User: The target is a DUF4296 domain-containing protein from Cytophagales.

Target sequence: MKKTIFFFVFVIGVISCGDDKAPPYLLSEDEMVGVMVDIHMAEGMASSLPVSYDSSKKLYPLFESRVFEKHQVTDTTYTKSLEFYLRDTEKMKELYGRVIDSLNVKEKIGQEED

Starting binder: DEIEALFARLRRKAAEKKASPEIVLMLKAVYQLYRRYQRKGGNAESDEKVEELARMVEKLIDQ

Folding the sequences together gives this model.
Amino acid sequence: MKKTIFFFVFVIGVISCGDDKAPPYLLSEDEMVGVMVDIHMAEGMASSLPVSYDSSKKLYPLFESRVFEKHQVTDTTYTKSLEFYLRDTEKMKELYGRVIDSLNVKEKIGQEED
Amino acid sequence: DEIEALFARLRRKAAEKKASPEIVLMLKAVYQLYRRYQRKGGNAESDEKVEELARMVEKLIDQ
């Protein structure tokens, strides 16, 4: 009895690992702010590289993928969430206020170290 | 293209109107959404969504 149950669970787990994660859903406001801060930082990092325009274009998606991996989100989930939040301009202004506050804290720490 | 020209115009307007940092970042977000659609193949439907969102942000710039 237990051996049969373990076999089914193992097979199901393997199948899930081979496909995309769960269907897209909306990121919460907190998750959205966290991802947006890191996306903004990734854009800044890519634009500051001493490389050709072609190289920069190829490198940015790699930085972006690292952000998505860190937050355990898919490109599709982020894209759909971005579409959703942008249609509510008052909410999106609030979220960007939080993003700006987070970036200002990071900038303040950098200035103190100088 | 026409959408790139639209964003160039809106960035100039945001600077001239001294739009708040939040509004500037919202404009950048709509542009990034456009870039993401283009990487996925893009089509007339996605271009229309981007233009609609850009107009919504333009209204905030004008306020």
């Amino acid at each position: 009895m237990k051996k049969t149950i373990f076999f089914f669970v193992f097979v199901i787990g393997v199948i899930s690992c081979g496909d995309d994660k769960a269907p897209p859903y909306l990121l919460s406001e907190d998750e959205m702010v966290g991802v947006m801060v890191d996306i903004h930082m990734a854009e800044g990092m890519a634009s500051s590289l001493p490389v050709s325009y072609d190289s920069s274009k190829k490198l940015y998606p790699l930085f972006e993928s690292r952000v998505f991996e860190k937050h355990q989100v898919t490109d599709t989930t982020y894209t759909k969430s971005l579409e959703f939040y942008l249609r509510d301009t008052e909410k999106m202004k609030e979220l960007y206020g939080r993003v700006i506050d987070s970036l200002n804290v990071k900038e303040k720490i950098g200035q103190e170290e100088d | 293209d026409e959408i790139e020209a639209l964003f160039a115009r809106l960035r100039r307007k945001a600077a001239e109107k001294k739009a708040s940092p939040e509004i500037v970042l919202m404009l950048k977000a709509v542009y990034q959404l456009y870039r993401r659609y283009q990487r996925k193949g893009g089509n007339a439907e996605s271009d229309e969504k981007v233009e609609e969102l850009a107009r919504m942000v333009e209204k905030l710039i004008d306020q």

All structures and binding outcomes here are computed predictions, not measurements.

What happens when the binder takes K40T and E52D?

Expert: The mutant ranks about the same as the starting design, which remains the current lead. Threonine gives up the salt bridge from binder K40 to target D75, and the shorter aspartate only grazes target R87, where E52 forms another. These charge pairs appear to add little, perhaps because water competes for them.

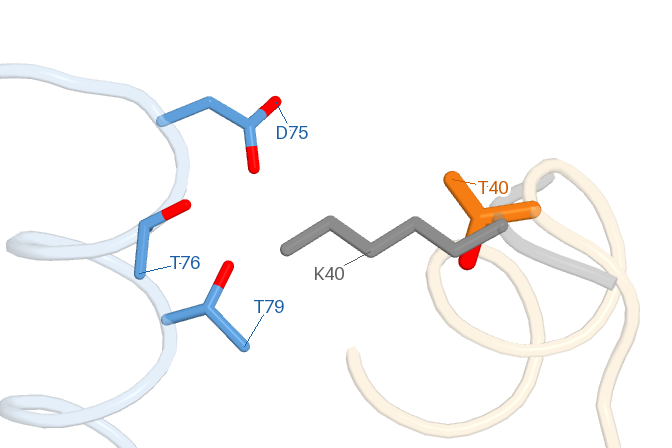
K40T near target D75, T76 and T79, with the old side chain gray, the new one orange and target residues blue. Only one of the repeated predictions is pictured each time, with dashes for its possible hydrogen bonds; a bond that most other predictions lack is treated as absent in the text.

User: What about M26F with L53K?

Expert: Predicted affinity is lower. Binder M26 lies against target T89, M92, K93 and Y96, whereas phenylalanine leaves the last two and meets L86. The new lysine hydrogen-bonds to the backbone of target L86 but loses leucine's contact with R87. Salt bridges from binder K49 and E52 also disappear, so neither change can be blamed alone.

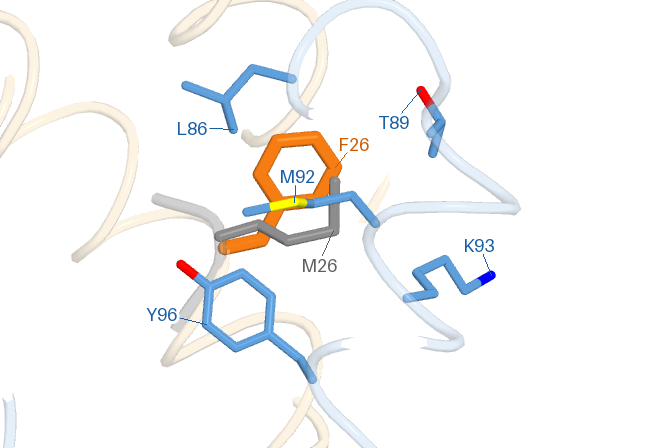
M26F among target L86, T89, M92, K93 and Y96.

User: And I3P with K40A?

Expert: The ranking is essentially unchanged. Binder position 3, in the first helix, has no lasting contact with the target as either residue. Alanine removes the salt bridge to target D75, again suggesting that this design can spare it.

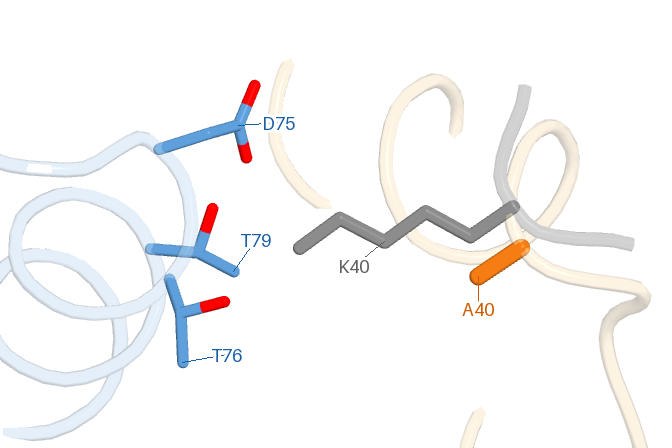
K40A beside target D75, T76 and T79.

User: How do I3P, M26V and K49R do together?

Expert: They rank level with the current lead. Valine still reaches target M92 and Y96, though no longer T89 or K93. Arginine keeps the salt bridge to target E83 and rests against that residue, but also approaches the positive R87. The proline stays out of the interface. Gains and losses may cancel, or all may be small.

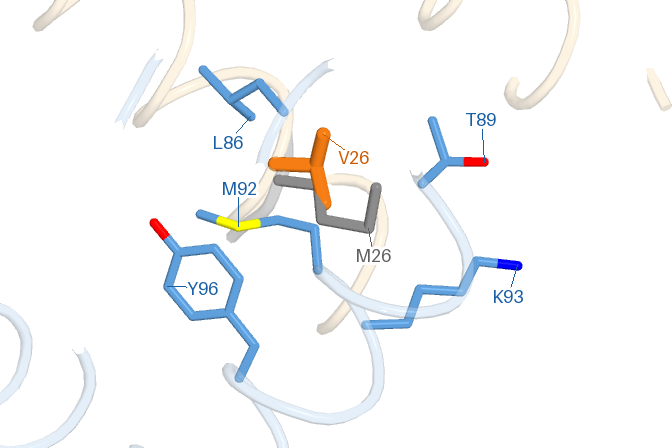
M26V with target L86, T89, M92, K93 and Y96.

User: What do L25R and Y37M give?

Expert: This mutant ranks far worse. Arginine retains leucine's contacts with target Y96 and I100 and has a backbone hydrogen bond to Y96, but brings a charge to a hydrophobic patch. Methionine only brushes target T79 and E83, losing tyrosine's close fit and its hydrogen bond to E83. Either change could account for the drop.

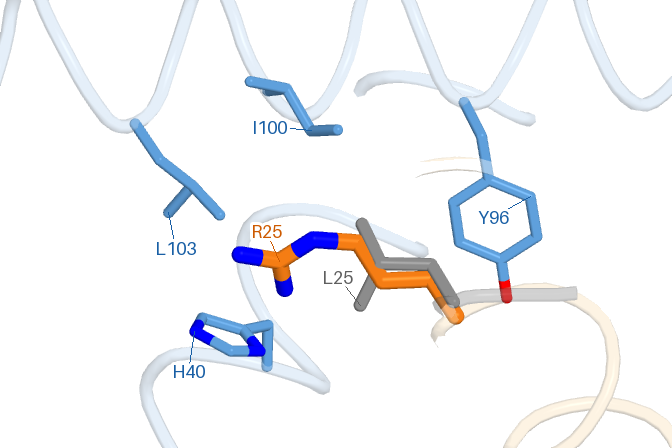
L25R near target H40, Y96, I100 and L103.

User: Suppose the changes are R36K, K40M and E52L.

Expert: Predicted affinity stays about where it is. Lysine preserves the salt bridges from binder position 36 to target E64 and D75, though not the hydrogen bond to T79, so a positive charge may be enough there. Binder positions 40 and 52 again shed their salt bridges at no evident cost.

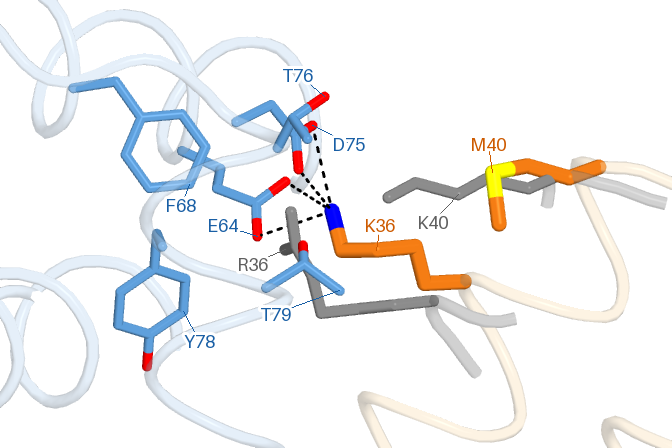
R36K and K40M with target E64, F68, D75, T76, Y78 and T79.

User: How does A29G with K49R fare?

Expert: It ranks better and becomes the current lead, carrying both changes forward. Binder A29 sits against target Y96, while glycine only skims L82, L86 and Y96. Arginine keeps the salt bridge to target E83 and adds packing there, despite the nearby R87, and binder K28 gains a bridge to target E43. Removing a methyl group may let the helix settle more comfortably. K49R also appears in an earlier neutral mutant, which hints at glycine, but neither change is isolated.

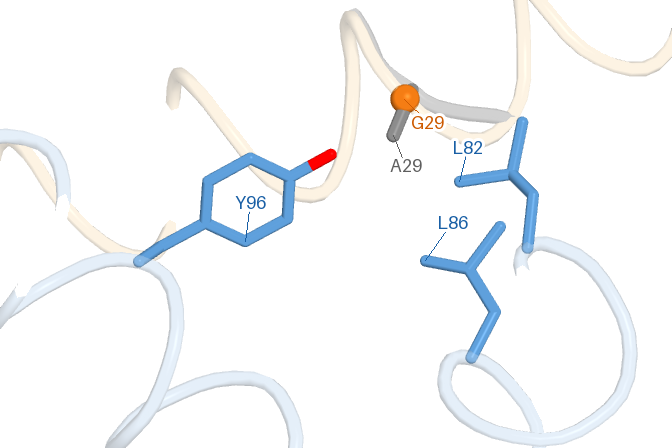
A29G facing target L82, L86 and Y96.

User: From that design, what do I23T, M26V and Y37F do?

Expert: They make no real difference to the ranking. Threonine brings binder position 23 into faint contact with target K93, valine lets go of target T89, and phenylalanine stays on target T79 without tyrosine's hydrogen bond to E83. New contacts, including a hydrogen bond from binder K40 to target T79, may compensate.

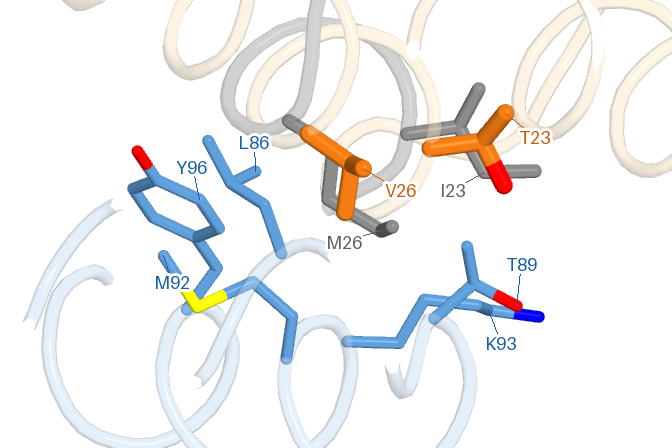
M26V and I23T near target L86, T89, M92, K93 and Y96.

User: And Y37F paired with M56K?

Expert: Predicted affinity is similar, so the current lead stays. The hydrogen bond to target E83 goes again, and lysine keeps methionine's contact with target T89 but not R87. This design seems to tolerate both losses.

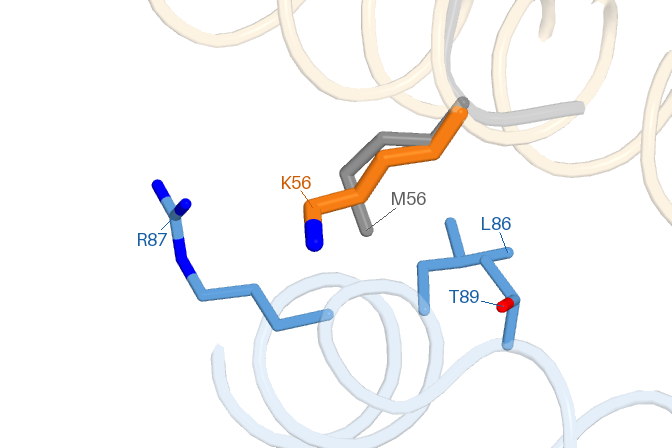
M56K beside target L86, R87 and T89.

User: What comes of I23T, L33N and M56K?

Expert: Predicted affinity is higher, and all three changes enter the current lead. Binder L33 rests on target L82 and E83, whereas asparagine fits against T79 and L82 and hydrogen-bonds to the T79 backbone. The threonine makes no stable contact, and the lysine only grazes the target. Binder L25 also gains target H40, and binder M26 trades target T89 for L86. The new hydrogen bond is a plausible cause, since it gives a small polar group a fixed partner, but the changes come together.

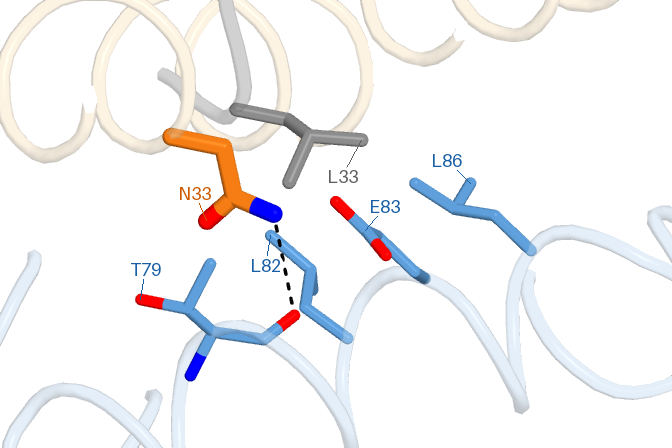
L33N with target T79, L82, E83 and L86.

User: How about adding Q32E and K40A?

Expert: That ranks worse. Binder Q32 hydrogen-bonds to target E43 and touches Y60, while glutamate puts a negative charge near target E43 and E64. Alanine loses lysine's links to target D75 and T76. Repulsion seems the likelier cause, although K40A's earlier tolerance comes from a different design.

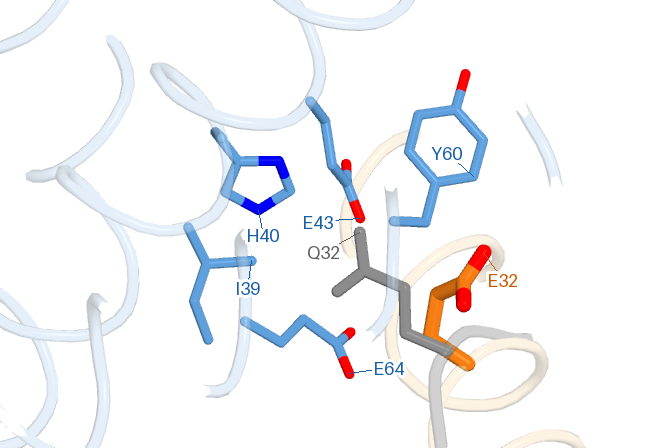
Q32E among target I39, H40, E43, Y60 and E64.

User: What do M26V and Y37F do to the current lead?

Expert: Predicted affinity is much lower. Valine holds target M92 and Y96 but loses L86 and K93, and phenylalanine keeps the ring contacts without the hydrogen bond to target E83. The same pair, alongside I23T, is neutral in the previous lead. With L33N and M56K present, the binder seems to depend more on these side chains.

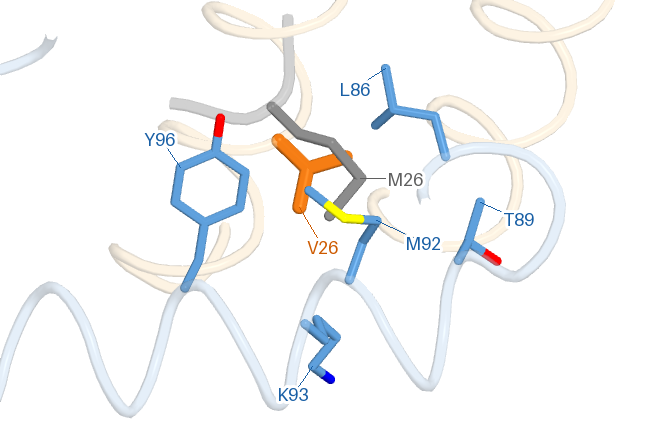
M26V against target L86, T89, M92, K93 and Y96.

User: And M26V with E52A?

Expert: The mutant ranks worse. Valine again falls short of target L86 and K93, and binder R36 comes away from target F68. Binder position 52 has no persistent target contact before or after, which points to the loss of methionine's reach.

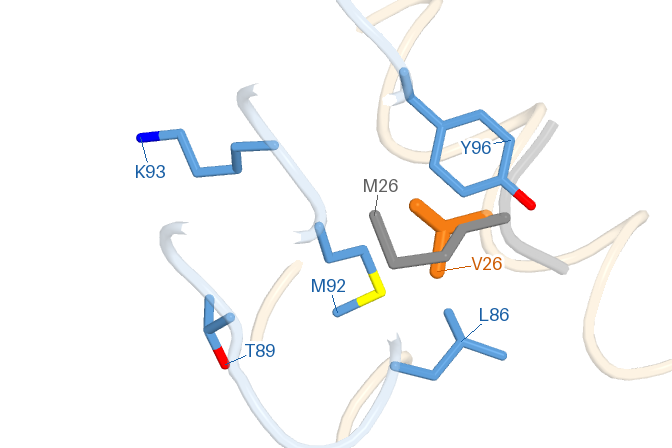
M26V shown with target L86, T89, M92, K93 and Y96.

User: What if P21R joins M26V and Y37F?

Expert: The combination ranks far worse than the current lead. Where proline hardly meets target I100, arginine lies along I100 and L103, hydrogen-bonds to N104 and forms a salt bridge with E107. Yet the other two changes again forfeit target L86, K93 and the hydrogen bond to E83. The added contacts apparently cannot replace those.

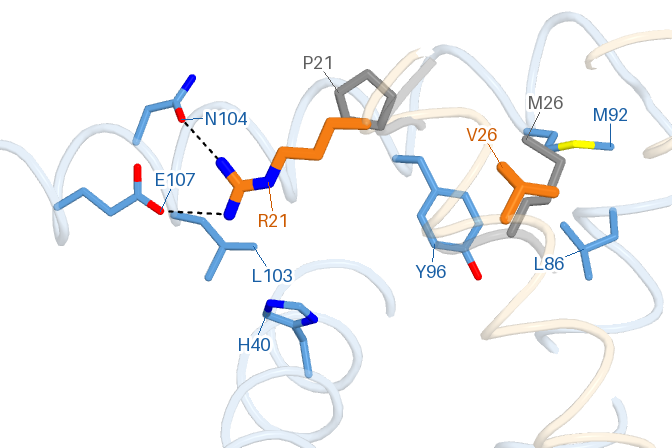
M26V and P21R with target H40, L86, M92, Y96, L103, N104 and E107.

User: How do N33L, R39K and L53Y compare?

Expert: Their predicted affinity is lower. Restoring leucine removes the hydrogen bond to the backbone of target T79, and lysine loses the salt bridge from binder R39 to target E64. Tyrosine keeps position 53 against target E83 and L86 and adds a hydrogen bond to E83. This fits a useful role for binder N33 or R39 without separating them.

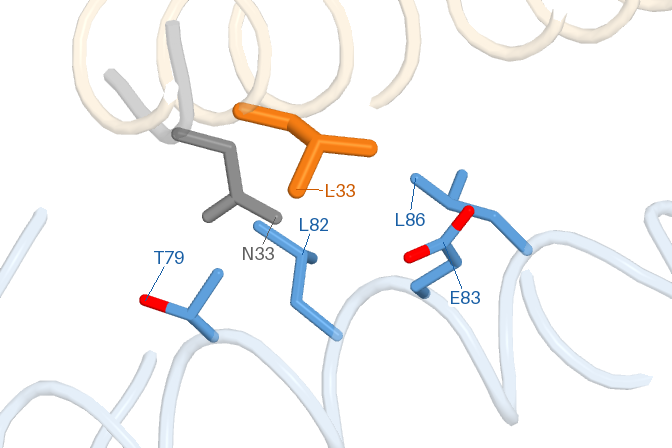
N33L near target T79, L82, E83 and L86.

User: What about just P21R and M26V?

Expert: This pair ranks worse. Arginine reaches target I100 and N104, but valine retains only Y96 from methionine's target contacts. The drop is smaller than with Y37F included, suggesting that the hydroxyl of binder Y37 matters here.

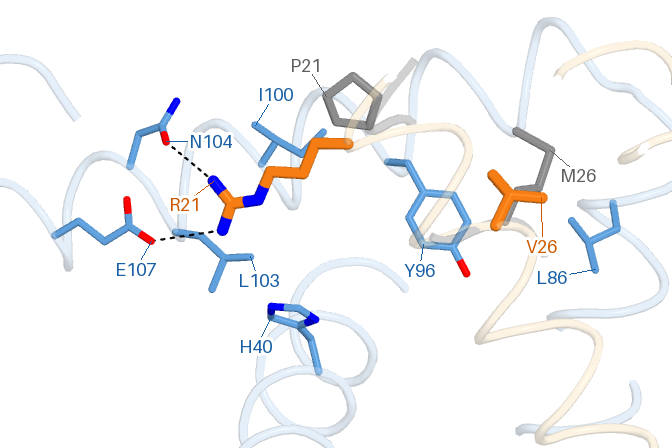
M26V and P21R beside target H40, L86, Y96, I100, L103, N104 and E107.

User: What is the effect of E22Y, G29F and Y37N?

Expert: Predicted affinity falls sharply. Binder E22 lies on target Y96 and I100, while tyrosine shifts to M92, K93 and Y96. Phenylalanine adds bulk against target M36 and L82, and binder L25 loses target H40 and I100, as if the helix were displaced. Asparagine gives up nearly all of tyrosine's hold on target T79 and E83. Any of the three could contribute.

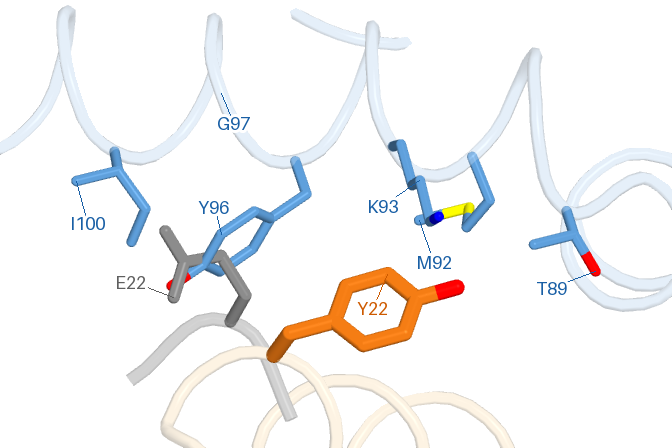
E22Y among target T89, M92, K93, Y96, G97 and I100.

User: And I3P with Y37F?

Expert: It ranks worse. Phenylalanine stays on target T79 but loses both the packing and the hydrogen bond with E83. Binder position 3 remains away from the target, so the missing hydroxyl is the likelier reason, though proline could also disturb its helix.

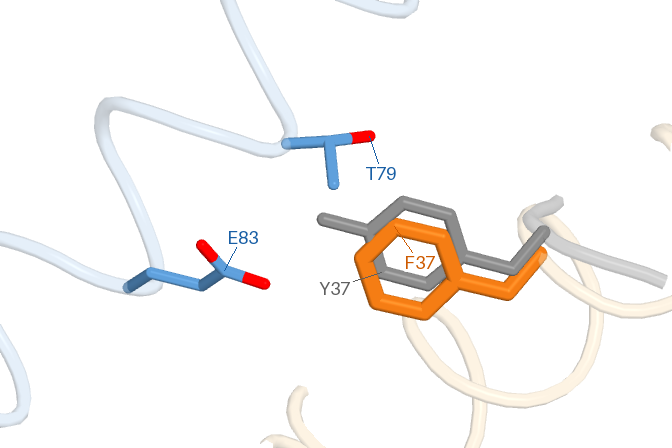
Y37F next to target T79 and E83.

User: How does Y37S with K40F turn out?

Expert: Lower predicted affinity is the result. Serine loses tyrosine's contacts with target T79 and E83. Phenylalanine leans on target D75 but cannot reproduce lysine's salt bridge there or its hydrogen bond to T76. Both changes remove polar partners from an acidic region, which may explain the drop.

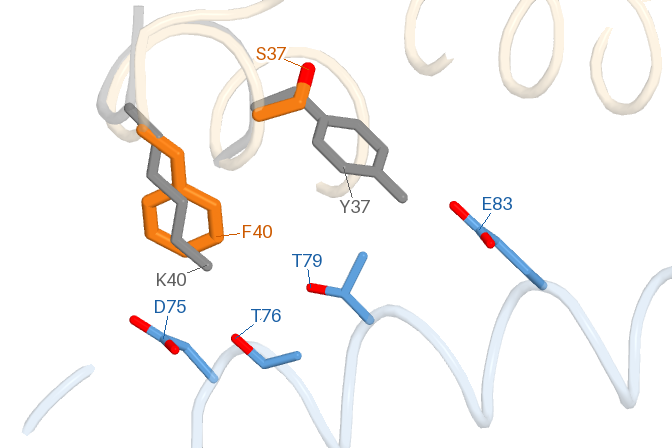
K40F and Y37S with target D75, T76, T79 and E83.

User: Which design is best overall?

Expert: The current lead, carrying I23T, A29G, L33N, K49R and M56K. It ranks better than the start, and its interface is predicted with confidence.

Final binder: DEIEALFARLRRKAAEKKASPETVLMLKGVYQNYRRYQRKGGNAESDERVEELARKVEKLIDQ

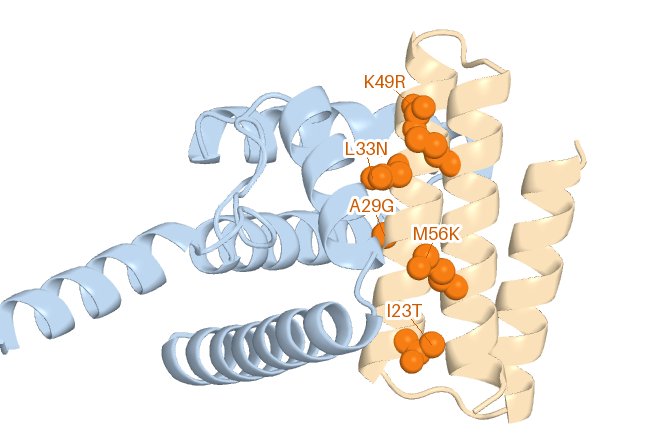
The whole final complex, with the target pale blue, the binder pale orange and side chains that differ from the start as orange spheres.

User: What does this target want from a binder?

Expert: The predictions favor a second helix that is hydrophobic toward one end and polar toward the other. Binder L25 and the long, flexible M26 cover the target surface around L86, M92, Y96 and I100. A tiny residue appears to suit binder position 29, and asparagine at 33 can bond to the backbone of target T79, though both arrive with other changes.

Along the acidic surface, the favored design pairs a neutral Q32 with target E43, positive R36 and R39 with target E64, and Y37 and R49 with target E83. Binder positions 40 and 52 look more forgiving, at least in the starting design.

The predictions argue against a negative charge at binder position 32 and, less directly, against arginine at 25 or bulk at 29. They also favor keeping M26 and Y37 intact: shortening the first and removing the second's hydroxyl is tolerated in an earlier design but costly in the best one.